# Side-chain recognition between a minibinder and a single-stranded DNA-binding protein

The target is a single-stranded DNA-binding protein from Weeksellaceae.

Target sequence: MNTIVGRITRNAEISVLKNDRQVVNFSVAINDSYKTKQGERRELTTYYNCSYWISPNVAKILTKGTVVELTGRASSSAWIGKDGEIRSGLNFHTSYIQVYGGVRNVESEPKQNATQESNNPFADDTDDDLPF

Starting minibinder sequence: SKKEIDKAYDAFIEAHNKAHAALVKLLEEEMAKNGGKASPIAEYLAEALKELNELDKEMVGVFEELLHQ

A model of the two together, with the target as the first chain:
Amino acid sequence: MNTIVGRITRNAEISVLKNDRQVVNFSVAINDSYKTKQGERRELTTYYNCSYWISPNVAKILTKGTVVELTGRASSSAWIGKDGEIRSGLNFHTSYIQVYGGVRNVESEPKQNATQESNNPFADDTDDDLPF
Amino acid sequence: SKKEIDKAYDAFIEAHNKAHAALVKLLEEEMAKNGGKASPIAEYLAEALKELNELDKEMVGVFEELLHQ
Repeated sequence: MNTIVGRITRNAEISVLKNDRQVVNFSVAINDSYKTKQGERRELTTYYNCSYWISPNVAKILTKGTVVELTGRASSSAWIGKDGEIRSGLNFHTSYIQVYGGVRNVESEPKQNATQESNNPFADDTDDDLPF
Repeated sequence: SKKEIDKAYDAFIEAHNKAHAALVKLLEEEMAKNGGKASPIAEYLAEALKELNELDKEMVGVFEELLHQ
């Protein structure tokens, strides 16, 4: 299994599948920067389409701008878009979620700007079934 | 056992990613052969990728349920 850390890009949604199974879907952005051989700094953003199958109640806390640490398995998908171009995506099948609140640097409205981390990357909490 | 389920889950994800990469490569070659235009073969390959994506979602749901019953 792998671990990723990133920021939720939109509020999580619950999908109900056949047999009344529920899955929480959300998107996470991982920002990185690097230098080109010419010395210019470039930004790279990687997006994951994340799923979580264990507890639908977690969706309430998975809001846009929230920083999360996810443990799970990554896979890929591809399709042809409406414009006829090949599109691809990364999926993350989440087994464990650690939420880091993003209220540190905005006194009144922190939702969209909760990018600061009070992260404890090694502080994995194995209790994944939060209060619901 | 949960160890056996974890092994099967890892094996499934690995197989999915290999099949996905192979199908994407075939689709890219077909598109390039037709000047970037969709062809009947490219549409067939895209449908196969769609079916692979759906299988991934279904099997992941099964494995996640088994691990966390």

Every structure and every change in binding described here is a computed prediction, not a measurement.

## Around target Arg73 and its strand

Carrying D6E, the binder is predicted to bind like the incumbent, which is the starting design. Asp6, in the binder's first helix, forms a salt bridge with target Arg73. Glutamate keeps the charge but is one methylene longer, and it only grazes the arginine. This particular bridge therefore seems to contribute little, and Asp6 stays.

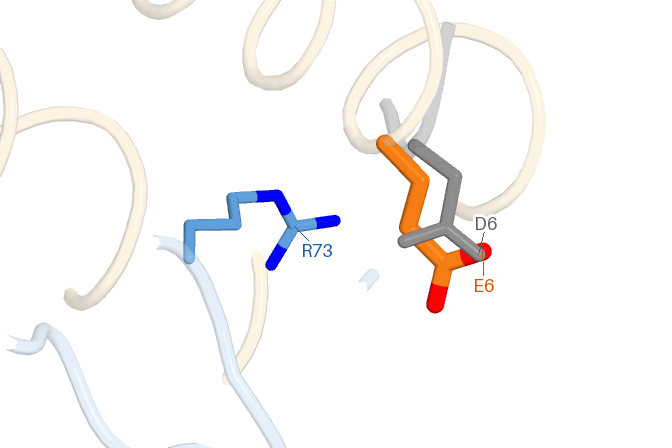
D6E beside target Arg73, with the old side chain in gray, the new one in orange and the target in blue. The close-ups each come from a single predicted structure, whose polar contacts are dashed; the discussion ignores those that don't recur across predictions.

The L49M variant is compared with the incumbent, and its predicted binding is equivalent. Leu49, in the binder's second helix, rests against target Ala78. The more flexible methionine also reaches target Trp79, while binder His20 loses its hydrogen bond to target Ser76. Gain and loss may cancel, and the mutation is not kept.

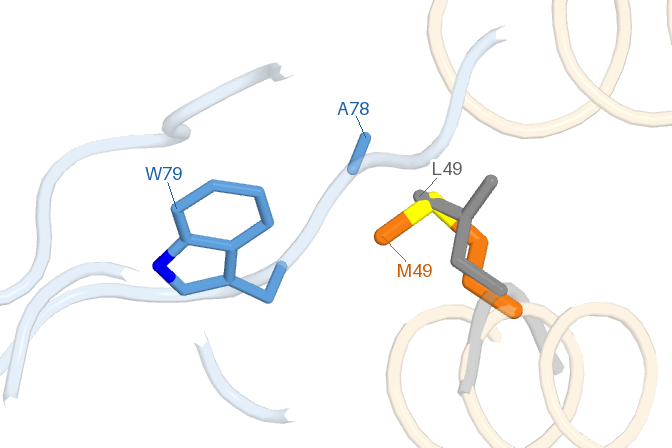
L49M with target Ala78 and Trp79.

With N17H, the modelled interaction is undermined. Asn17, in the first helix, lies against target Ser75 and hydrogen-bonds to the backbone of Ser76, whereas histidine merely brushes target residues 74 to 76. Binder His16 and His20 also lose their hydrogen bonds to Ser76, and binder Asn53 leaves target Ser77, though binder Lys57 gains a contact with target Phe132. The ring probably fits poorly where the small amide sits, unsettling its polar neighbours.

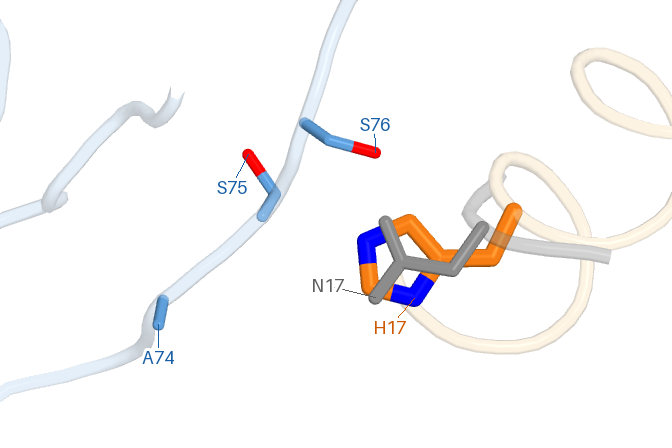
N17H with target Ala74, Ser75 and Ser76.

## Contacts with target Trp53, Arg73 and Ile86

Carrying E64P, the binder is expected to bind far worse than the incumbent. Glu64, in the second helix, leans on Trp53 in a target loop. The proline variant yields no reliable model of the complex, so its contacts cannot be read. Proline lacks the backbone NH that a helix uses for hydrogen bonding, which makes a distorted helix a plausible cause.

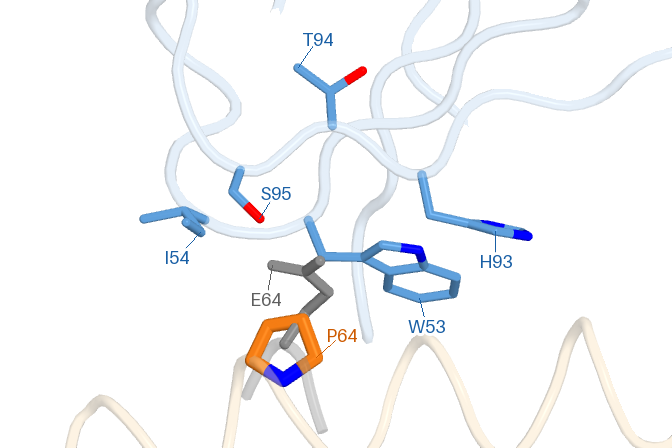
E64P with target Trp53, Ile54, His93, Thr94 and Ser95.

The D10E variant is set against the incumbent, and its computed binding is worse. Asp10, one turn along the first helix from Asp6, also forms a salt bridge with target Arg73. With glutamate, the binder cannot be placed with confidence. Since the charge is unchanged, side-chain length seems to matter more here than at position 6.

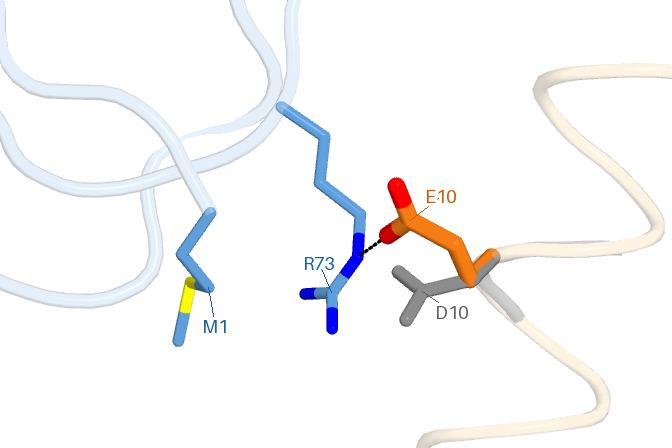
D10E with target Met1 and Arg73.

Owing to L27Q, the predicted interaction is weakened. Leu27, in the first helix, sits against target Ile80 and Ile86, and glutamine still touches both. Elsewhere, binder Met31 loses contact with Ile86, and binder Asp56 loses its hydrogen bond to target Ser75. A polar amide is probably a poor partner for two isoleucine side chains, which cannot replace the hydrogen bonds it makes with water.

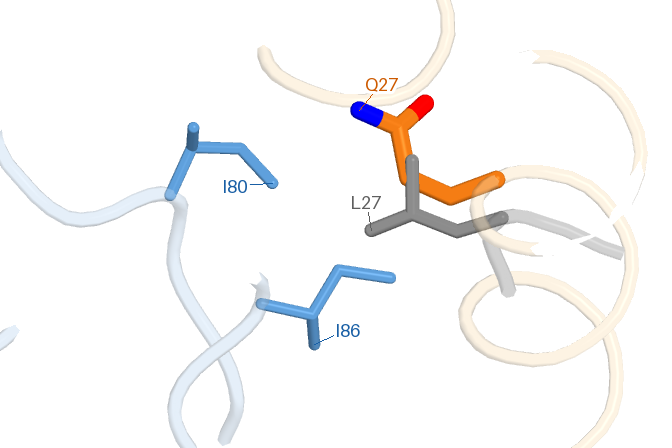
L27Q with target Ile80 and Ile86.

Carrying V60Y, the binder is predicted to bind worse than the incumbent. Val60, in the second helix, nestles against target Trp53 and His93. The tyrosine variant has no dependable bound structure, so the cause is uncertain, but a large phenol ring may not fit a space that suits valine. The starting design remains the incumbent.

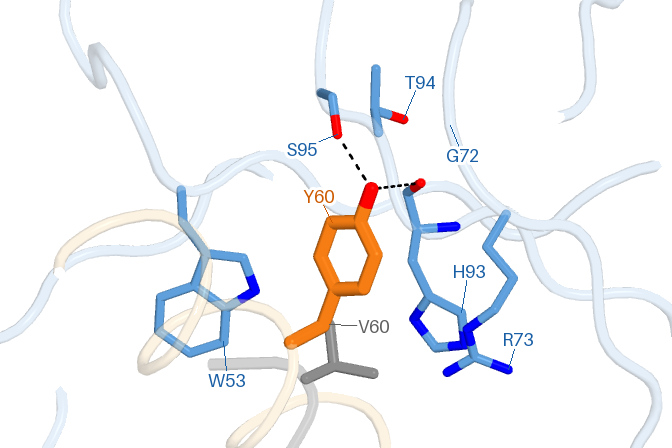
V60Y with nearby target residues, including Trp53, Arg73 and His93.

## Along target Ser75 to Ala78 and beside Trp53

The H20N variant is weighed against the incumbent, and its predicted binding is far better. His20, in the first helix, contacts target Ser76, Ser77 and Ala78, with hydrogen bonds to Ser76 and to the Ala78 backbone. Asparagine keeps both bonds but packs only against Ser77. No new contact explains the gain, although the smaller amide may make the same bonds with less crowding. H20N is carried forward in the new incumbent.

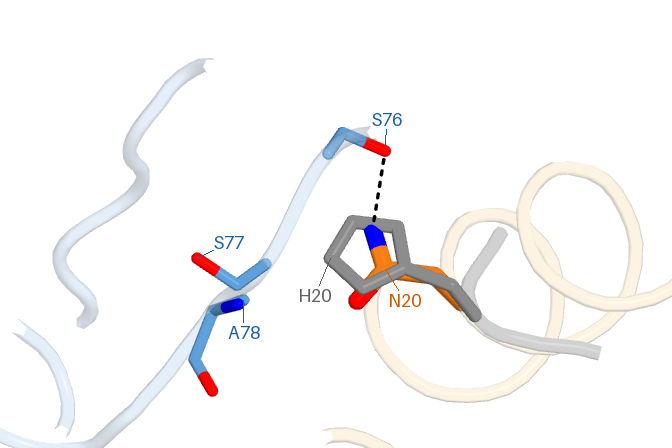
H20N with target Ser76, Ser77 and Ala78.

With I13F, the modelled interaction is severely undermined. In the incumbent, Ile13 of the first helix lies against target Arg73 and Ser75. Phenylalanine keeps Ser75 but exchanges Arg73 for target His93. Both side chains are hydrophobic, so the loss probably reflects size and shape, with a broad, flat ring standing in poorly for a compact branched group.

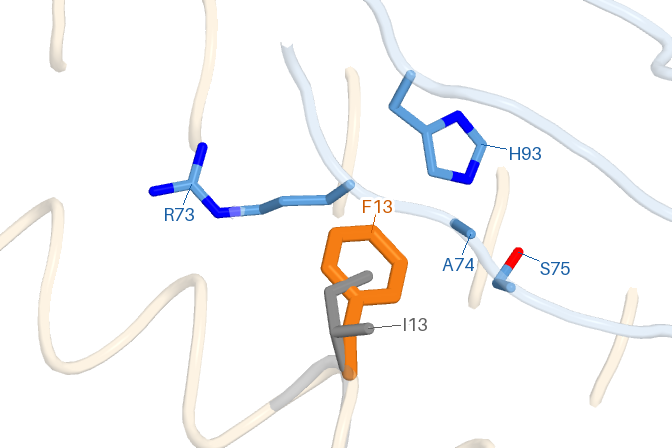
I13F with target Arg73, Ala74, Ser75 and His93.

Carrying K57F, the binder is expected to bind much like the incumbent. Lys57, in the second helix, touches Phe132 at the target's C-terminus, whereas phenylalanine settles against target Leu17 and Trp53. Trading one nonpolar contact surface for another brings no evident advantage, and Lys57 stays.

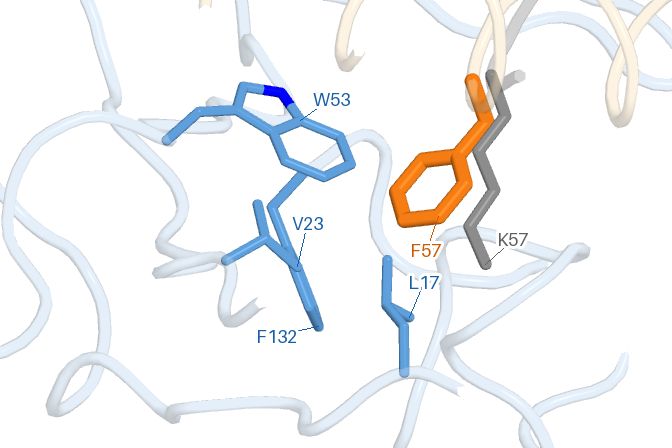
K57F with target Leu17, Val23, Trp53 and Phe132.

The D56Y variant is compared with the incumbent, and its computed binding is worse. Asp56, in the second helix, hydrogen-bonds to target Ser75 and His93. Tyrosine keeps both bonds and adds packing against His93, while binder Val24 gains target Ile86 and binder Leu49 gains target Trp79 and Ile80. However, binder Ile13 leaves Ser75, and binder His16 and Asn17 lose hydrogen bonds to the target backbone at Ser76 and Ala74, respectively. The long side chain may shift the first helix against the strand, at a cost that the extra packing does not repay.

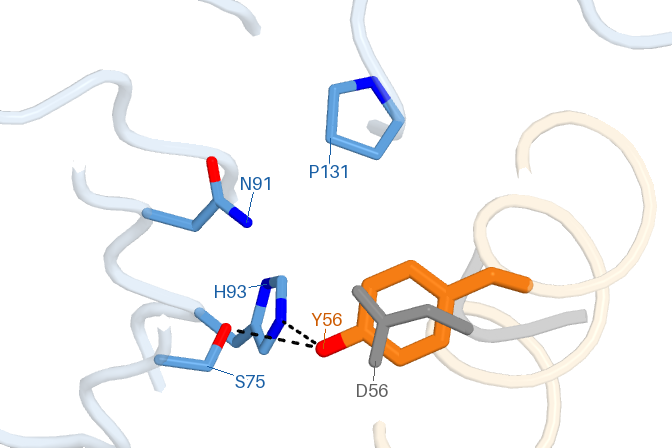
D56Y with target Ser75, Asn91, His93 and Pro131.

## From target Ser76 to Ile86

With M31L, the predicted interaction is undisturbed. Methionine and leucine at this first-helix position both contact target Ile86, which appears to accept either nonpolar partner. Binder Glu64 gains a hydrogen bond to target Ser95, and binder Asn17 loses its bond to the backbone of target Ala74. Met31 stays.

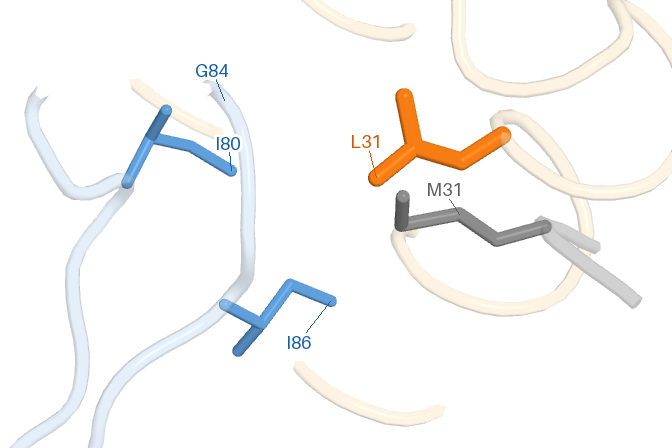
M31L with target Ile80, Gly84 and Ile86.

Carrying N20D, the binder is predicted to bind about as well as the incumbent. Like binder Asn20, aspartate touches target Ser77 and hydrogen-bonds to the Ala78 backbone, but it lacks the bond to Ser76. Several contacts elsewhere also shift, with no clear net effect. The tie suggests that position 20 needs a short polar group that reaches the target backbone, and that charge matters less. Asn20 is retained.

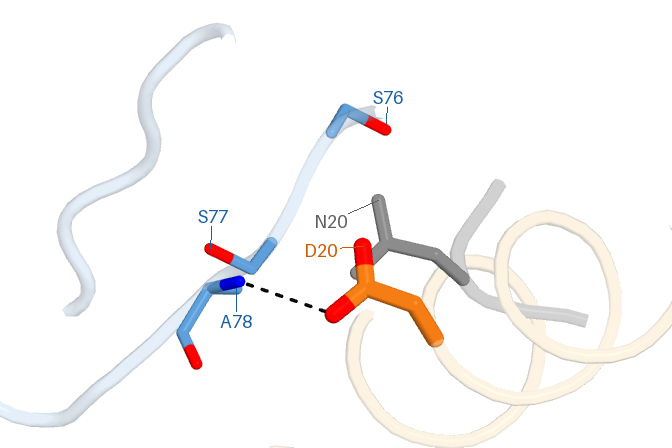
N20D with target Ser76, Ser77 and Ala78.

The E28K variant is set against the incumbent, and its modelled binding is equivalent. Glu28, in the first helix, touches target Ile86, and so does lysine, presumably through its methylene groups. Tolerance of a charge reversal argues against an important electrostatic role. The mutation is not kept.

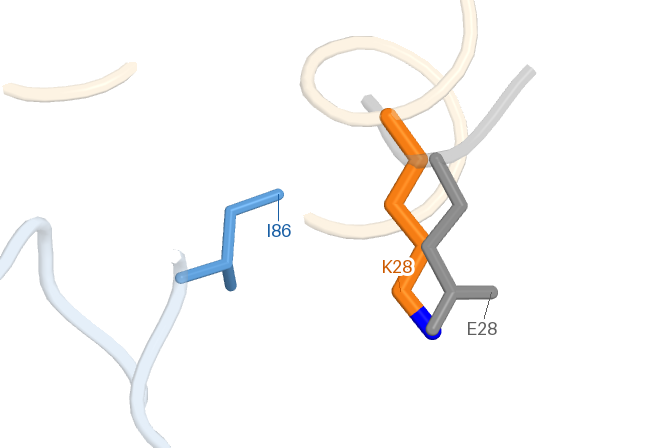
E28K with target Ile86.

With E28S, the computed interaction is essentially unchanged. Serine scarcely reaches target Ile86, so even the packing of binder Glu28 seems dispensable. Both variants at position 28 also lose the bond from binder Asn17 to the backbone of target Ala74, without apparent cost. The incumbent stands.

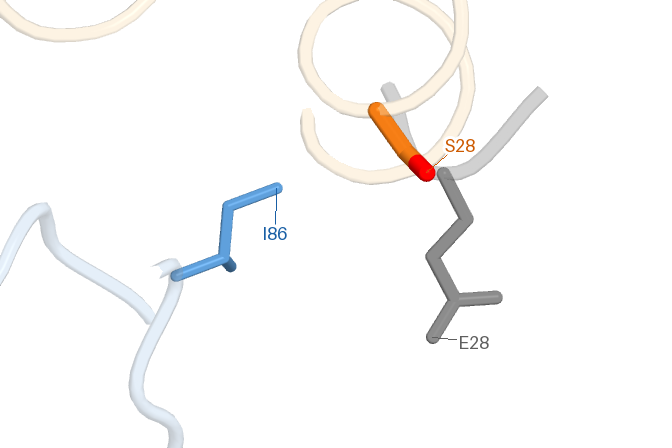
E28S with target Ile86.

## Around target Ser75, His93 and Trp53

Carrying D56H, the binder is predicted to bind better than the incumbent. Histidine preserves the hydrogen bonds that binder Asp56 makes to target Ser75 and His93. Nearby, binder Asn53 gains a hydrogen bond to target Ser77, and binder Lys57 comes to rest on target Leu17 and Trp53. On the first helix, Ile13 leaves target Arg73, and Asn17 and Asn20 lose their bonds to target Ala74 and Ser76, respectively.

Removing the negative charge cannot alone explain the gain, since tyrosine removes it too. Histidine may have the size and geometry to hold both partners while seating the second helix more favorably. D56H joins H20N in the incumbent.

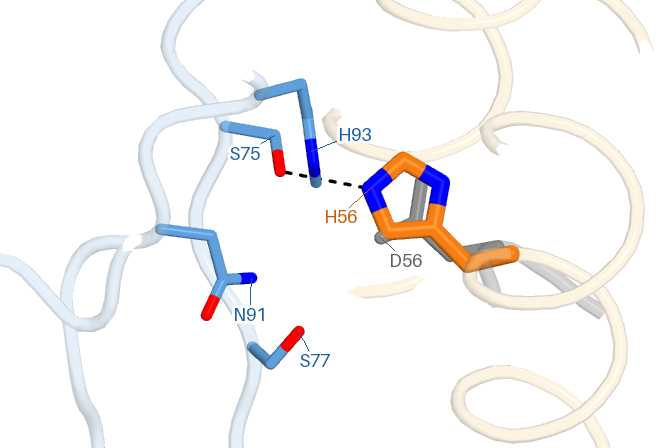
D56H with target Ser75, Ser77, Asn91 and His93.

The K57F variant is weighed against this new incumbent, and its predicted binding is equivalent. Binder Lys57 now contacts target Leu17 and Trp53. Phenylalanine only skims Trp53, and binder Val60 loses its own contact with that residue. The ring offers no advantage in either background, so Lys57 remains.

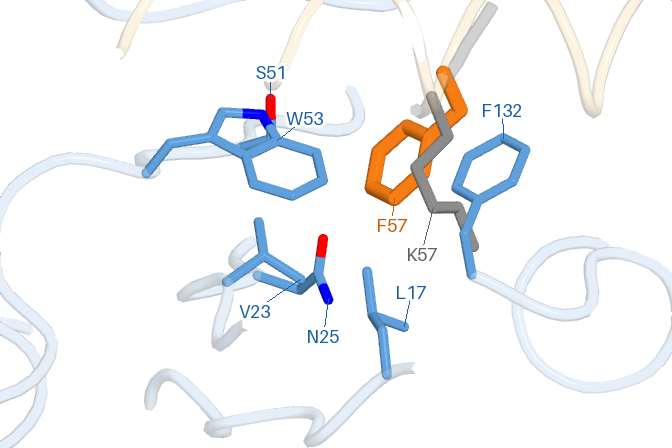
K57F with nearby target residues, including Leu17, Trp53 and Phe132.

Owing to I13R, the modelled interaction is greatly weakened. Binder Ile13 rests on target Ser75, and the arginine variant gives no trustworthy bound arrangement. A long, positive side chain near target Arg73 could suffer both crowding and repulsion. Because neutral phenylalanine also fares badly, excess size is the simplest shared explanation.

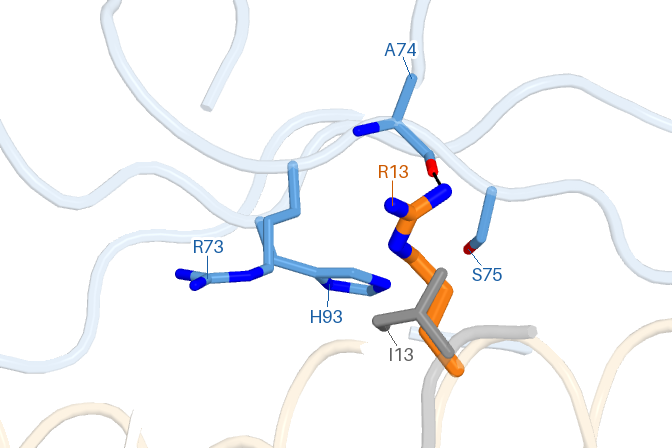
I13R with target Arg73, Ala74, Ser75 and His93.

## The target's Ile80 and Ile86 patch

Carrying L27Q alongside H20N and D56H, the binder is expected to bind far worse than the incumbent. Binder Leu27 spans target Ile80 and Ile86, but glutamine here keeps only Ile80. Binder His16 and Asn17 lose their hydrogen bonds to the backbone of target Ser76, and Asn17 also leaves target Ser75. New packing by binder Ile13 and Val24 does not make up the difference. A loss in both backgrounds supports the inference that this patch needs a hydrophobic partner.

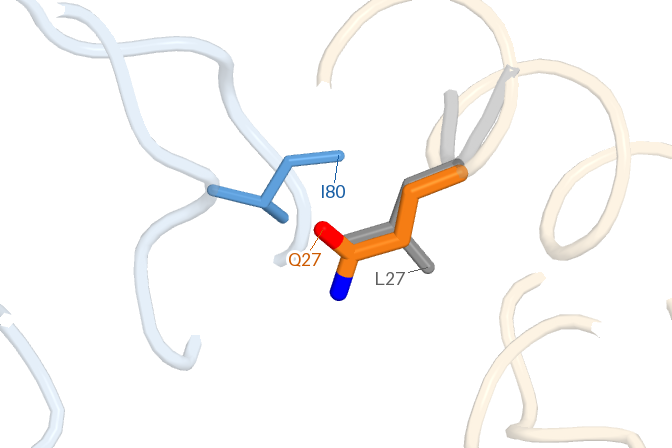
L27Q with target Ile80, the old binder being superimposed on the new pose.

## The interface as a whole

The best design overall carries H20N and D56H. It is predicted to bind far better than the starting design, and its interface is modelled with confidence.

Final sequence: SKKEIDKAYDAFIEAHNKANAALVKLLEEEMAKNGGKASPIAEYLAEALKELNELHKEMVGVFEELLHQ

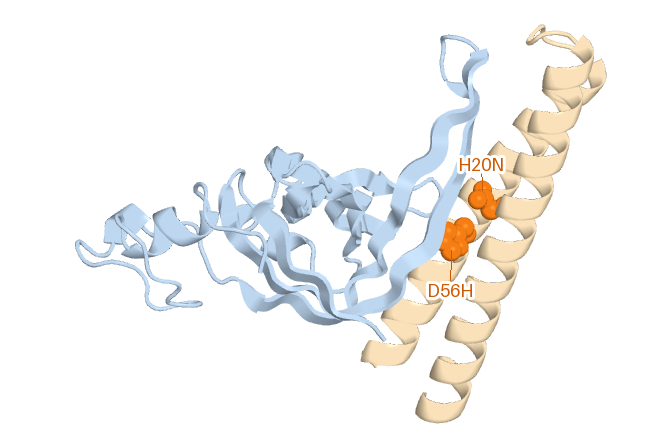
The final complex, with the target in pale blue, the binder in pale orange and the side chains changed by H20N and D56H as orange spheres.

The predictions favor a binder that lines the target strand from Ser75 to Ala78 with polar side chains of closely matched size. On the binder, that means asparagine at 17, asparagine or aspartate at 20, and histidine at 56 to bridge target Ser75 and His93. Binder His16 and Asn53 add hydrogen bonds to the strand's backbone, although neither is tested by mutation.

Around this centre, the favored binder residues are aspartate at 10 for target Arg73, compact isoleucine at 13 for Ser75, hydrophobic leucine at 27 for Ile80 and Ile86, and small valine at 60 for Trp53 and His93. Binder positions 6, 28, 31, 49 and 57 tolerate the substitutions tried but gain nothing from them. The predictions argue against bulkier residues at 13, 17 and 60, a longer acid at 10, histidine at 20, a polar amide at 27, tyrosine at 56 and a helix-breaking proline at 64.